Substitutions in a nanobody against RssB

The binder covered a surface made of an exposed strand, neighbouring helices and loops on the swarming motility regulation protein RssB from Pseudomonadota, whose sequence here may represent a single domain. Every structure and outcome below came from prediction, and none from a laboratory measurement.

Target: MASYWWTRRRASVALSQSEYRTLLALMQRRGRTVSREQLEHDVYGASVALESNTVAVYVHQLRRKLGDDLIETVHGYGYRIGQEGA

Starting nanobody (VHH): QVQLVESGGGLVQAGGSLRLSCGASGTIFSILTMGWYRQASGKQRELVASITDRGVTRYADSVKGRFTISRDNAKNTVYLQMNSLKPEDTAVYYCKALFLKPNVVELYWGQGTQVTVSS

A model of the two together, with the target as the first chain:
Amino acid sequence: MASYWWTRRRASVALSQSEYRTLLALMQRRGRTVSREQLEHDVYGASVALESNTVAVYVHQLRRKLGDDLIETVHGYGYRIGQEGA
Amino acid sequence: QVQLVESGGGLVQAGGSLRLSCGASGTIFSILTMGWYRQASGKQRELVASITDRGVTRYADSVKGRFTISRDNAKNTVYLQMNSLKPEDTAVYYCKALFLKPNVVELYWGQGTQVTVSS
């Protein structure tokens, strides 16, 4: 067993479909704040009103899996990856 | 296959400066973030600084005002300018990168580069 632990830190982090759709929606709009409602439509579509989970659950899971520096909460509005405008 | 190449570490006296570089090479489709973590002997690895593909930065409280992360968008390279170095900055500094694929995020760490700050 070699001391190449950094190569064992190369990981493929699987995402649930809901987590992936959440991340993709944020990445498609990186640099812009995405409202909670927009994320819910991207993840659930027409069934958004019937879902018991909020997208906050998926954002939490993404932060746990990928690090807490990826997705920013814009309090009172939604989430973003990256900063609006340069 | 993605590789992260780190450079710029070394020995420096307190109050000095170093600049670390981390370049990502290989097939690169979508970079979520790149950044730097450090691990001092006997301590847990901690975030030092990170930057998104759109330039949103984050810093550990212990380095704010002294360290600056930046990126070269054309080269998929990030830099960490470390000023006013202190002995407590001594650690192995690791580059980290996240890349997006369908339903998967690839997480990569570099090998690390030693930074030693003498008093």

Residues were numbered sequentially along each chain, without an antibody numbering scheme. Each step was made on the running best and compared with it.

Step 1. The short version for E106T, in CDR3: likely worse binding. Glutamate had rested against target S12 and hydrogen-bonded to it. Threonine kept the bond but leaned on target R10 instead. Losing a negative charge near that arginine may have been the cost, and the starting design remained the running best.

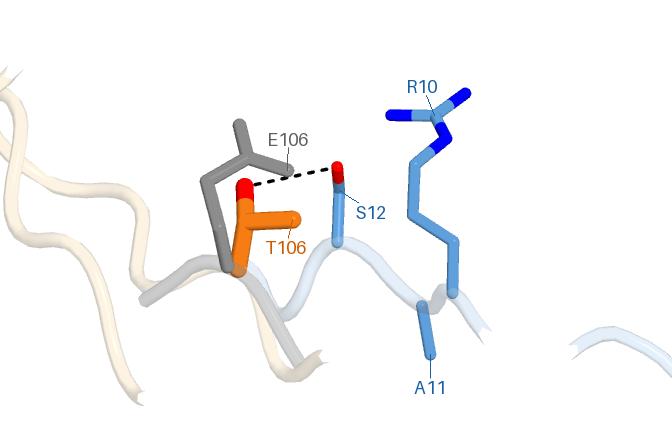
E106T beside target R10, A11 and S12, with the old side chain gray, the new one orange and target residues blue. Here and below, any dashes link polar atoms that lie close in one sampled model; the text counts only contacts that most of the models share.

Step 2. Swapping in L100I/P102I, both in CDR3, gave a far weaker predicted binder. L100 had lain against target Y20, which P102 only grazed, and the variant could not be placed reliably on the target. Branching near the backbone at 100 or loss of proline's rigidity might have disturbed the loop, but the two could not be separated. Neither was kept.

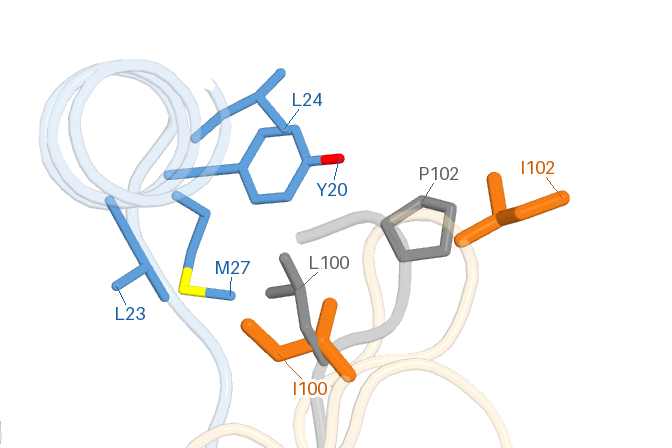
L100I/P102I laid onto the earlier design's pose, with target Y20, L23, L24 and M27.

Step 3. Bearing V105L, the binder was predicted to bind far less strongly. This CDR3 valine had paired its backbone with target V13 and set its side chain against target L15 and L66. With leucine, no dependable complex emerged, suggesting that this hydrophobic site had little room for a longer side chain. Valine stayed.

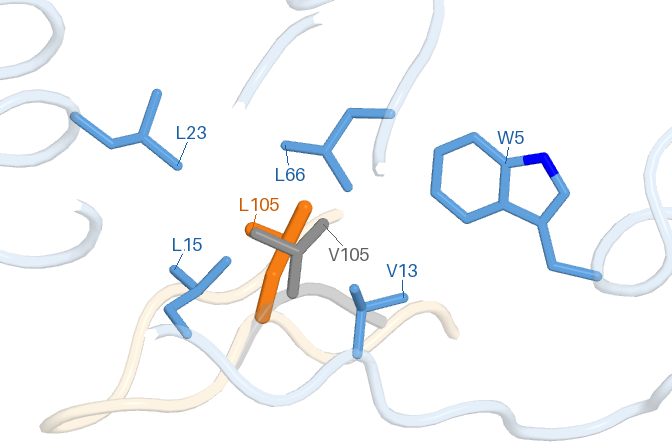
V105L with target W5, V13, L15, L23 and L66.

Step 4. For V104I, next door in CDR3, the short version was likely no change. Both side chains rested on target S12, and framework L47 gained contact with target D69. The added carbon apparently found little to do, and the substitution was not adopted.

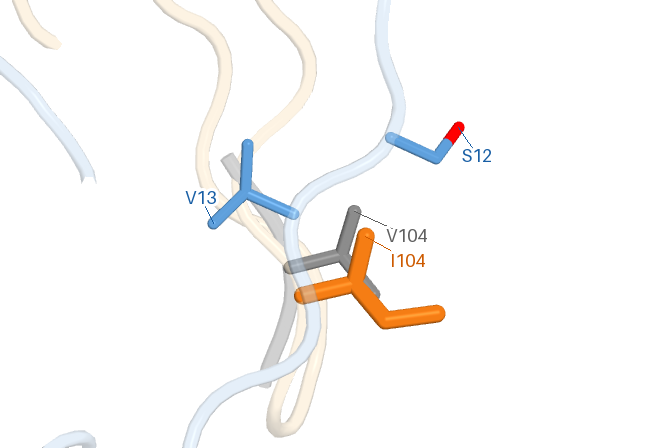
V104I beside target S12 and V13.

Step 5. Swapping in V105T left a far weaker predicted binder, with no trustworthy placement. Threonine has nearly valine's shape but replaces a methyl with a hydroxyl. A polar group probably sat poorly against target L15 and L66, so size alone did not seem to be enough. Valine was retained.

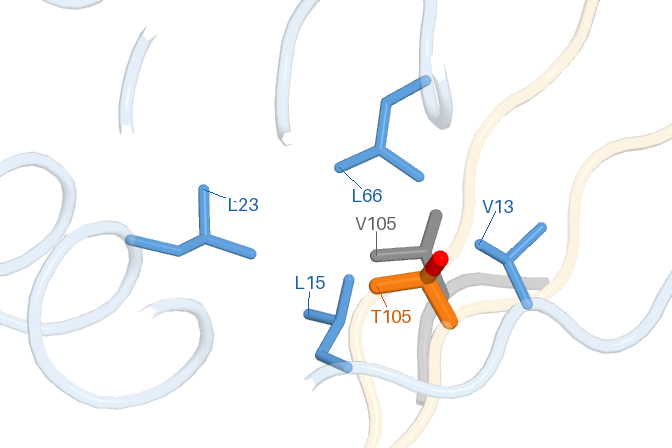
V105T with target V13, L15, L23 and L66.

Step 6. With P102Y/V105F, the binder was expected to bind far less strongly. Aromatic rings replaced the proline at the edge of target Y20 and the valine against target L15 and L66, and the binding geometry became uncertain. Crowding at 105 would fit step 3, though the tyrosine could also have contributed. The pair was dropped.

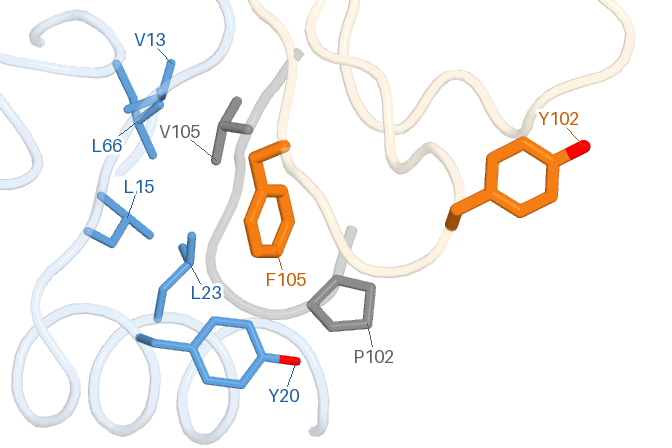
P102Y/V105F with target V13, L15, Y20, L23 and L66.

Step 7. The short version for N103L/E106D, both in CDR3: likely better binding. L103 kept the backbone hydrogen bond to target L15 and the contact with target Y20, while trading asparagine's hydrogen bond to target Q17 for packing against it. D106 still bonded to target S12 and kept the negative charge, though it no longer lay against that serine. In CDR2, V56 gained contact with target G31 and R58 with target E72. Leucine may have covered the tyrosine ring better, but neither substitution was tested alone. This became the running best.

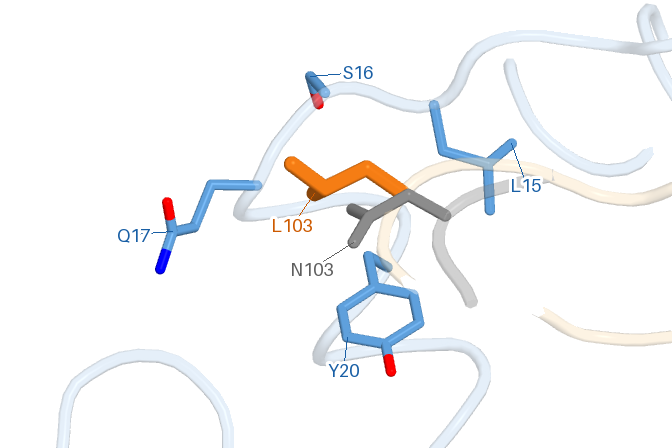
N103L with target L15, S16, Q17 and Y20.

Step 8. Swapping in T57S/L103A produced a weaker predicted binder. In CDR2, T57 had only brushed target Q83, whereas S57 made a backbone hydrogen bond to it. A103 kept its backbone bond to target L15 but no longer reached target Q17 or Y20, and binder R58 lost its packing and salt bridge with target E72. Uncovering the Q17/Y20 patch was a plausible cause, though the serine's share was unknown. Both were discarded.

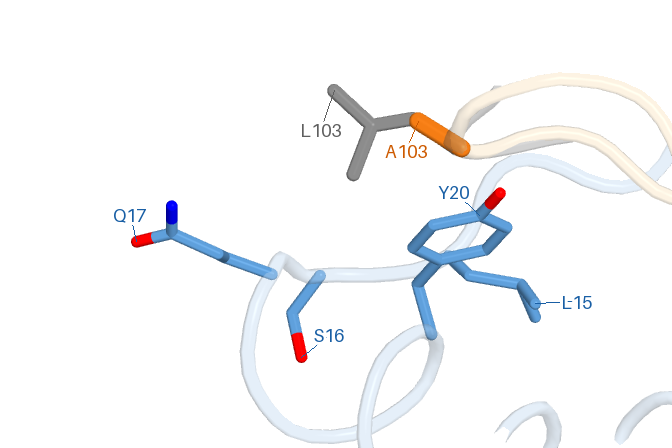
L103A with target L15, S16, Q17 and Y20.

Step 9. Bearing R54F in CDR2, the binder was modelled to bind less strongly. R54 had lain against target R30 despite their like charges, and phenylalanine kept the contact without the repulsion. Binder D106 gained a salt bridge to target R10, but binder R58 lost its contact and salt bridge with target E72. Relieving the charge clash was apparently not enough, and arginine stayed.

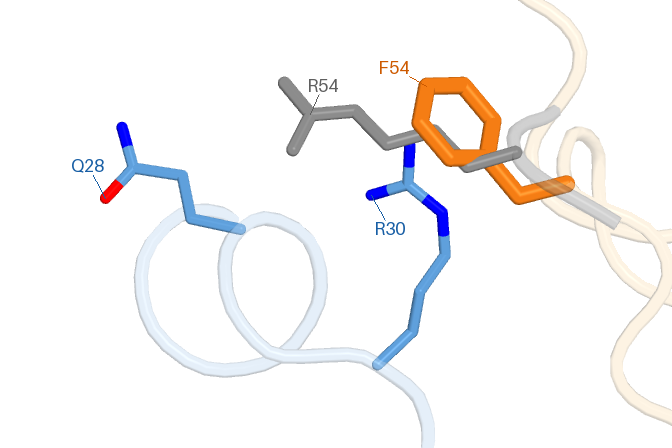
R54F beside target Q28 and R30.

Step 10. For L32I, in CDR1, the short version was likely better binding. Both isomers sat against target M27, and binder D53 now also pressed against target R30, its salt-bridge partner. Isoleucine's different branching may have seated the neighbouring loops better, although the contacts changed too little to be sure. L32I joined the running best.

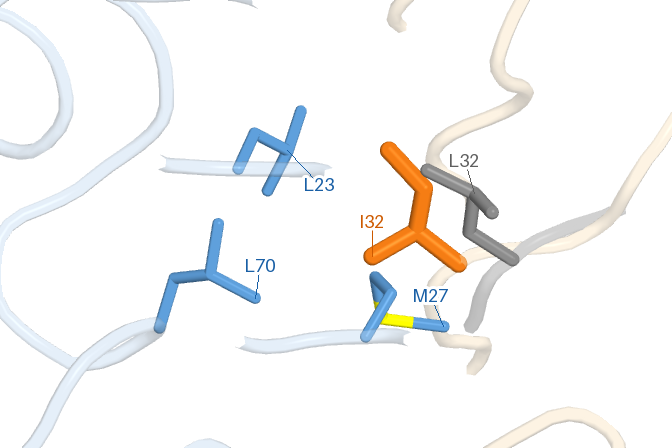
L32I with target L23, M27 and L70.

Step 11. Swapping in R54F again, now alongside I32, gave a weaker predicted binder. The ring again lay on target R30, and this time framework W109 lost contact with target W6. The distant losses differed from step 9 while the outcome repeated, hinting that a wholly nonpolar side chain suited position 54 poorly. It was again set aside.

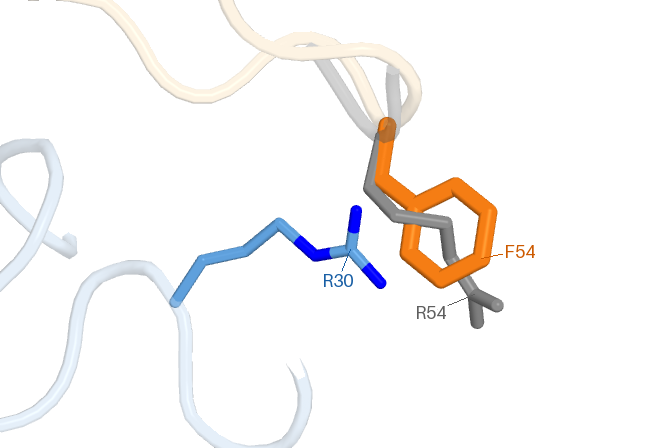
R54F beside target R30.

Step 12. Bearing Y108L in CDR3, the binder had essentially unchanged predicted strength. Tyrosine had lain against target R10, whereas leucine only skimmed target R9 and R10. Binder L107 gained contact with target L66, while binder Y37 lost a hydrogen bond to target D69 and binder R58 lost contact with it. The ring seemed dispensable, but the running best stood.

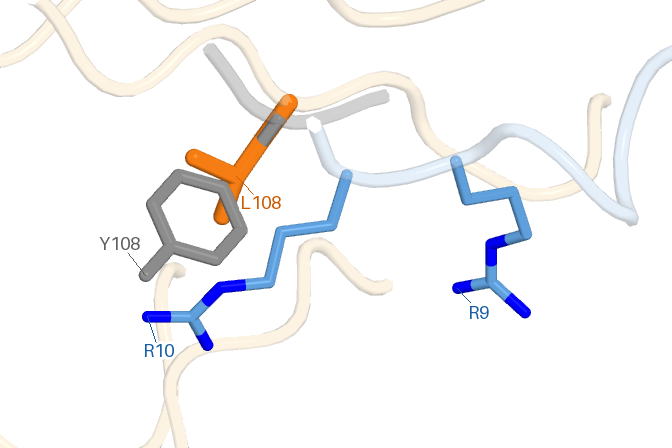
Y108L beside target R9 and R10.

Step 13. The short version for R54H: likely no change. Histidine stayed against target R30 and replaced the like-charge pairing with a hydrogen bond. Binder V56 shifted from target G31 to R30 and binder L100 reached target M27, while binder D53 and W109 lost packing against target R30 and W6, respectively. Set beside phenylalanine, this suggested that a polar side chain mattered more at 54 than a positive charge. Arginine remained.

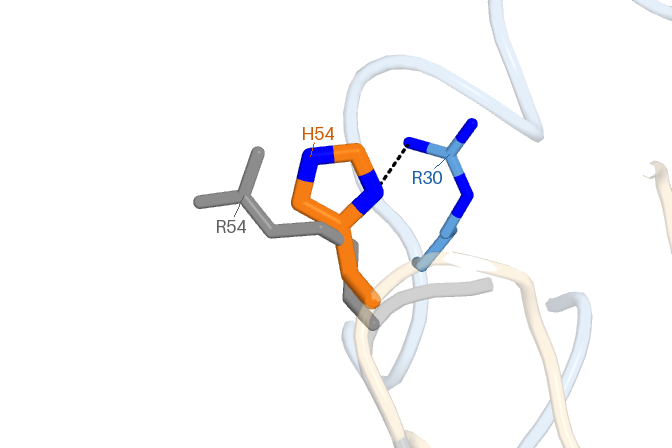
R54H beside target R30.

Step 14. Swapping in L107Y, in CDR3, made a far weaker predicted binder. Tyrosine kept leucine's backbone hydrogen bond to target A11 and added contacts with target A11 and V13. These contacts did not explain the drop, although a bulky, hydroxyl-tipped ring may have strained the fit along the strand. Leucine stayed.

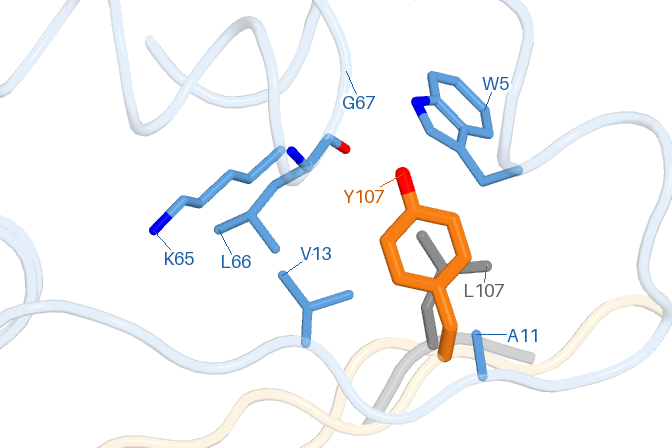
L107Y with target W5, A11, V13, K65, L66 and G67.

Step 15. With L98V/L100Q in CDR3, the binder was computed to bind far less strongly, and its position on the target was unresolved. L98 had rested on target L70 and L100 on target Y20. Shortening one and making the other polar probably weakened this hydrophobic seam, though neither could be blamed alone. Both leucines were retained.

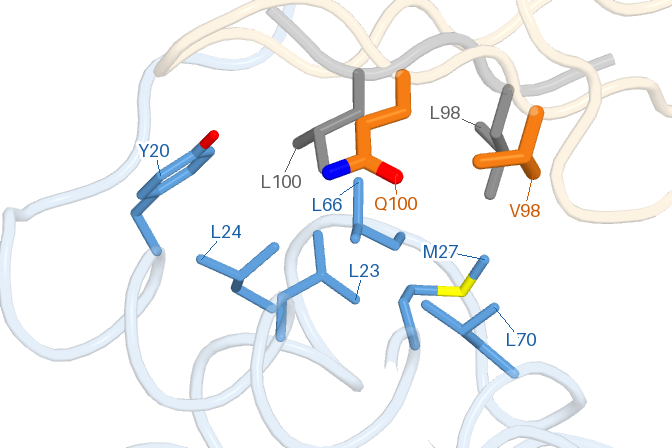
L98V/L100Q with target Y20, L23, L24, M27, L66 and L70.

Step 16. For V105W, the short version was likely much worse binding. With the largest side chain where valine had fitted against target L15 and L66, no convincing complex formed in the prediction. This was consistent with a tight site, and the substitution was dropped.

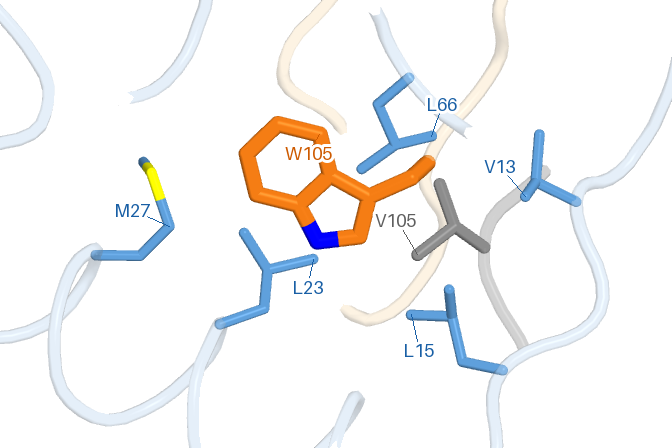
V105W with target V13, L15, L23, M27 and L66.

Step 17. Swapping in V56S, in CDR2, gave a stronger predicted binder. Serine stayed against target G82 and Q83 but gave up valine's contact with target G31, and framework Q111 lost contact with target R9. The contacts offered no clear reason for the gain, though a small polar residue may have suited these backbone-rich loops. V56S was kept.

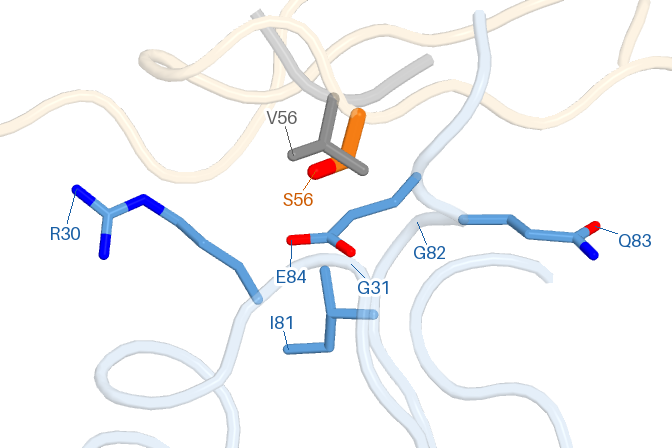
V56S with target R30, G31, I81, G82, Q83 and E84.

The overall best design carried L32I/V56S/N103L/E106D. It had a confidently modelled interface and was predicted to bind far better than the start.

Final nanobody: QVQLVESGGGLVQAGGSLRLSCGASGTIFSIITMGWYRQASGKQRELVASITDRGSTRYADSVKGRFTISRDNAKNTVYLQMNSLKPEDTAVYYCKALFLKPLVVDLYWGQGTQVTVSS

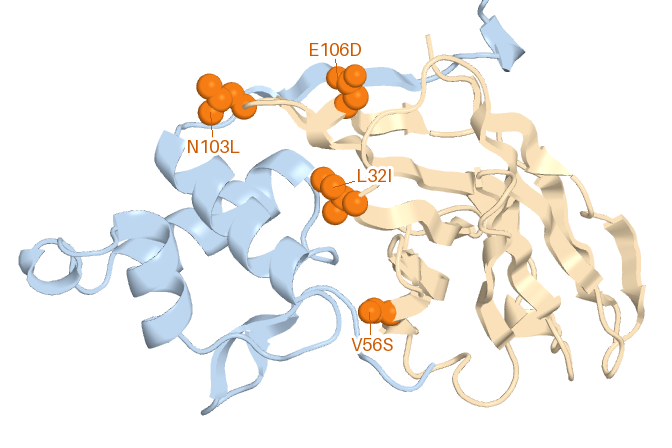
The whole final complex, with the target pale blue, the binder pale orange and side chains that differ from the start as orange spheres.

The predictions favored a binder whose CDR3 ran along the target's exposed strand, with backbone bonds from binder 103, 105 and 107 to target L15, V13 and A11. They favored valine at 105 against target L15 and L66, and leucine at 107. Leucines at 98, 100 and 103 covered target L70, Y20 and Q17, with aspartate at 106 bonding to target S12, although the evidence for these four choices came mostly from paired substitutions. Elsewhere, the predictions preferred isoleucine at 32 against target M27, serine at 56 against target G82 and Q83, and arginine or histidine at 54 beside target R30. Salt bridges from binder D53 to target R30 and binder R58 to target E72 were present but never tested directly, and positions 104 and 108 each tolerated the replacement tried. The predictions argued against larger or polar residues at 105, tyrosine at 107, threonine at 106, phenylalanine at 54, and the paired substitutions that disturbed L100 or shortened L103.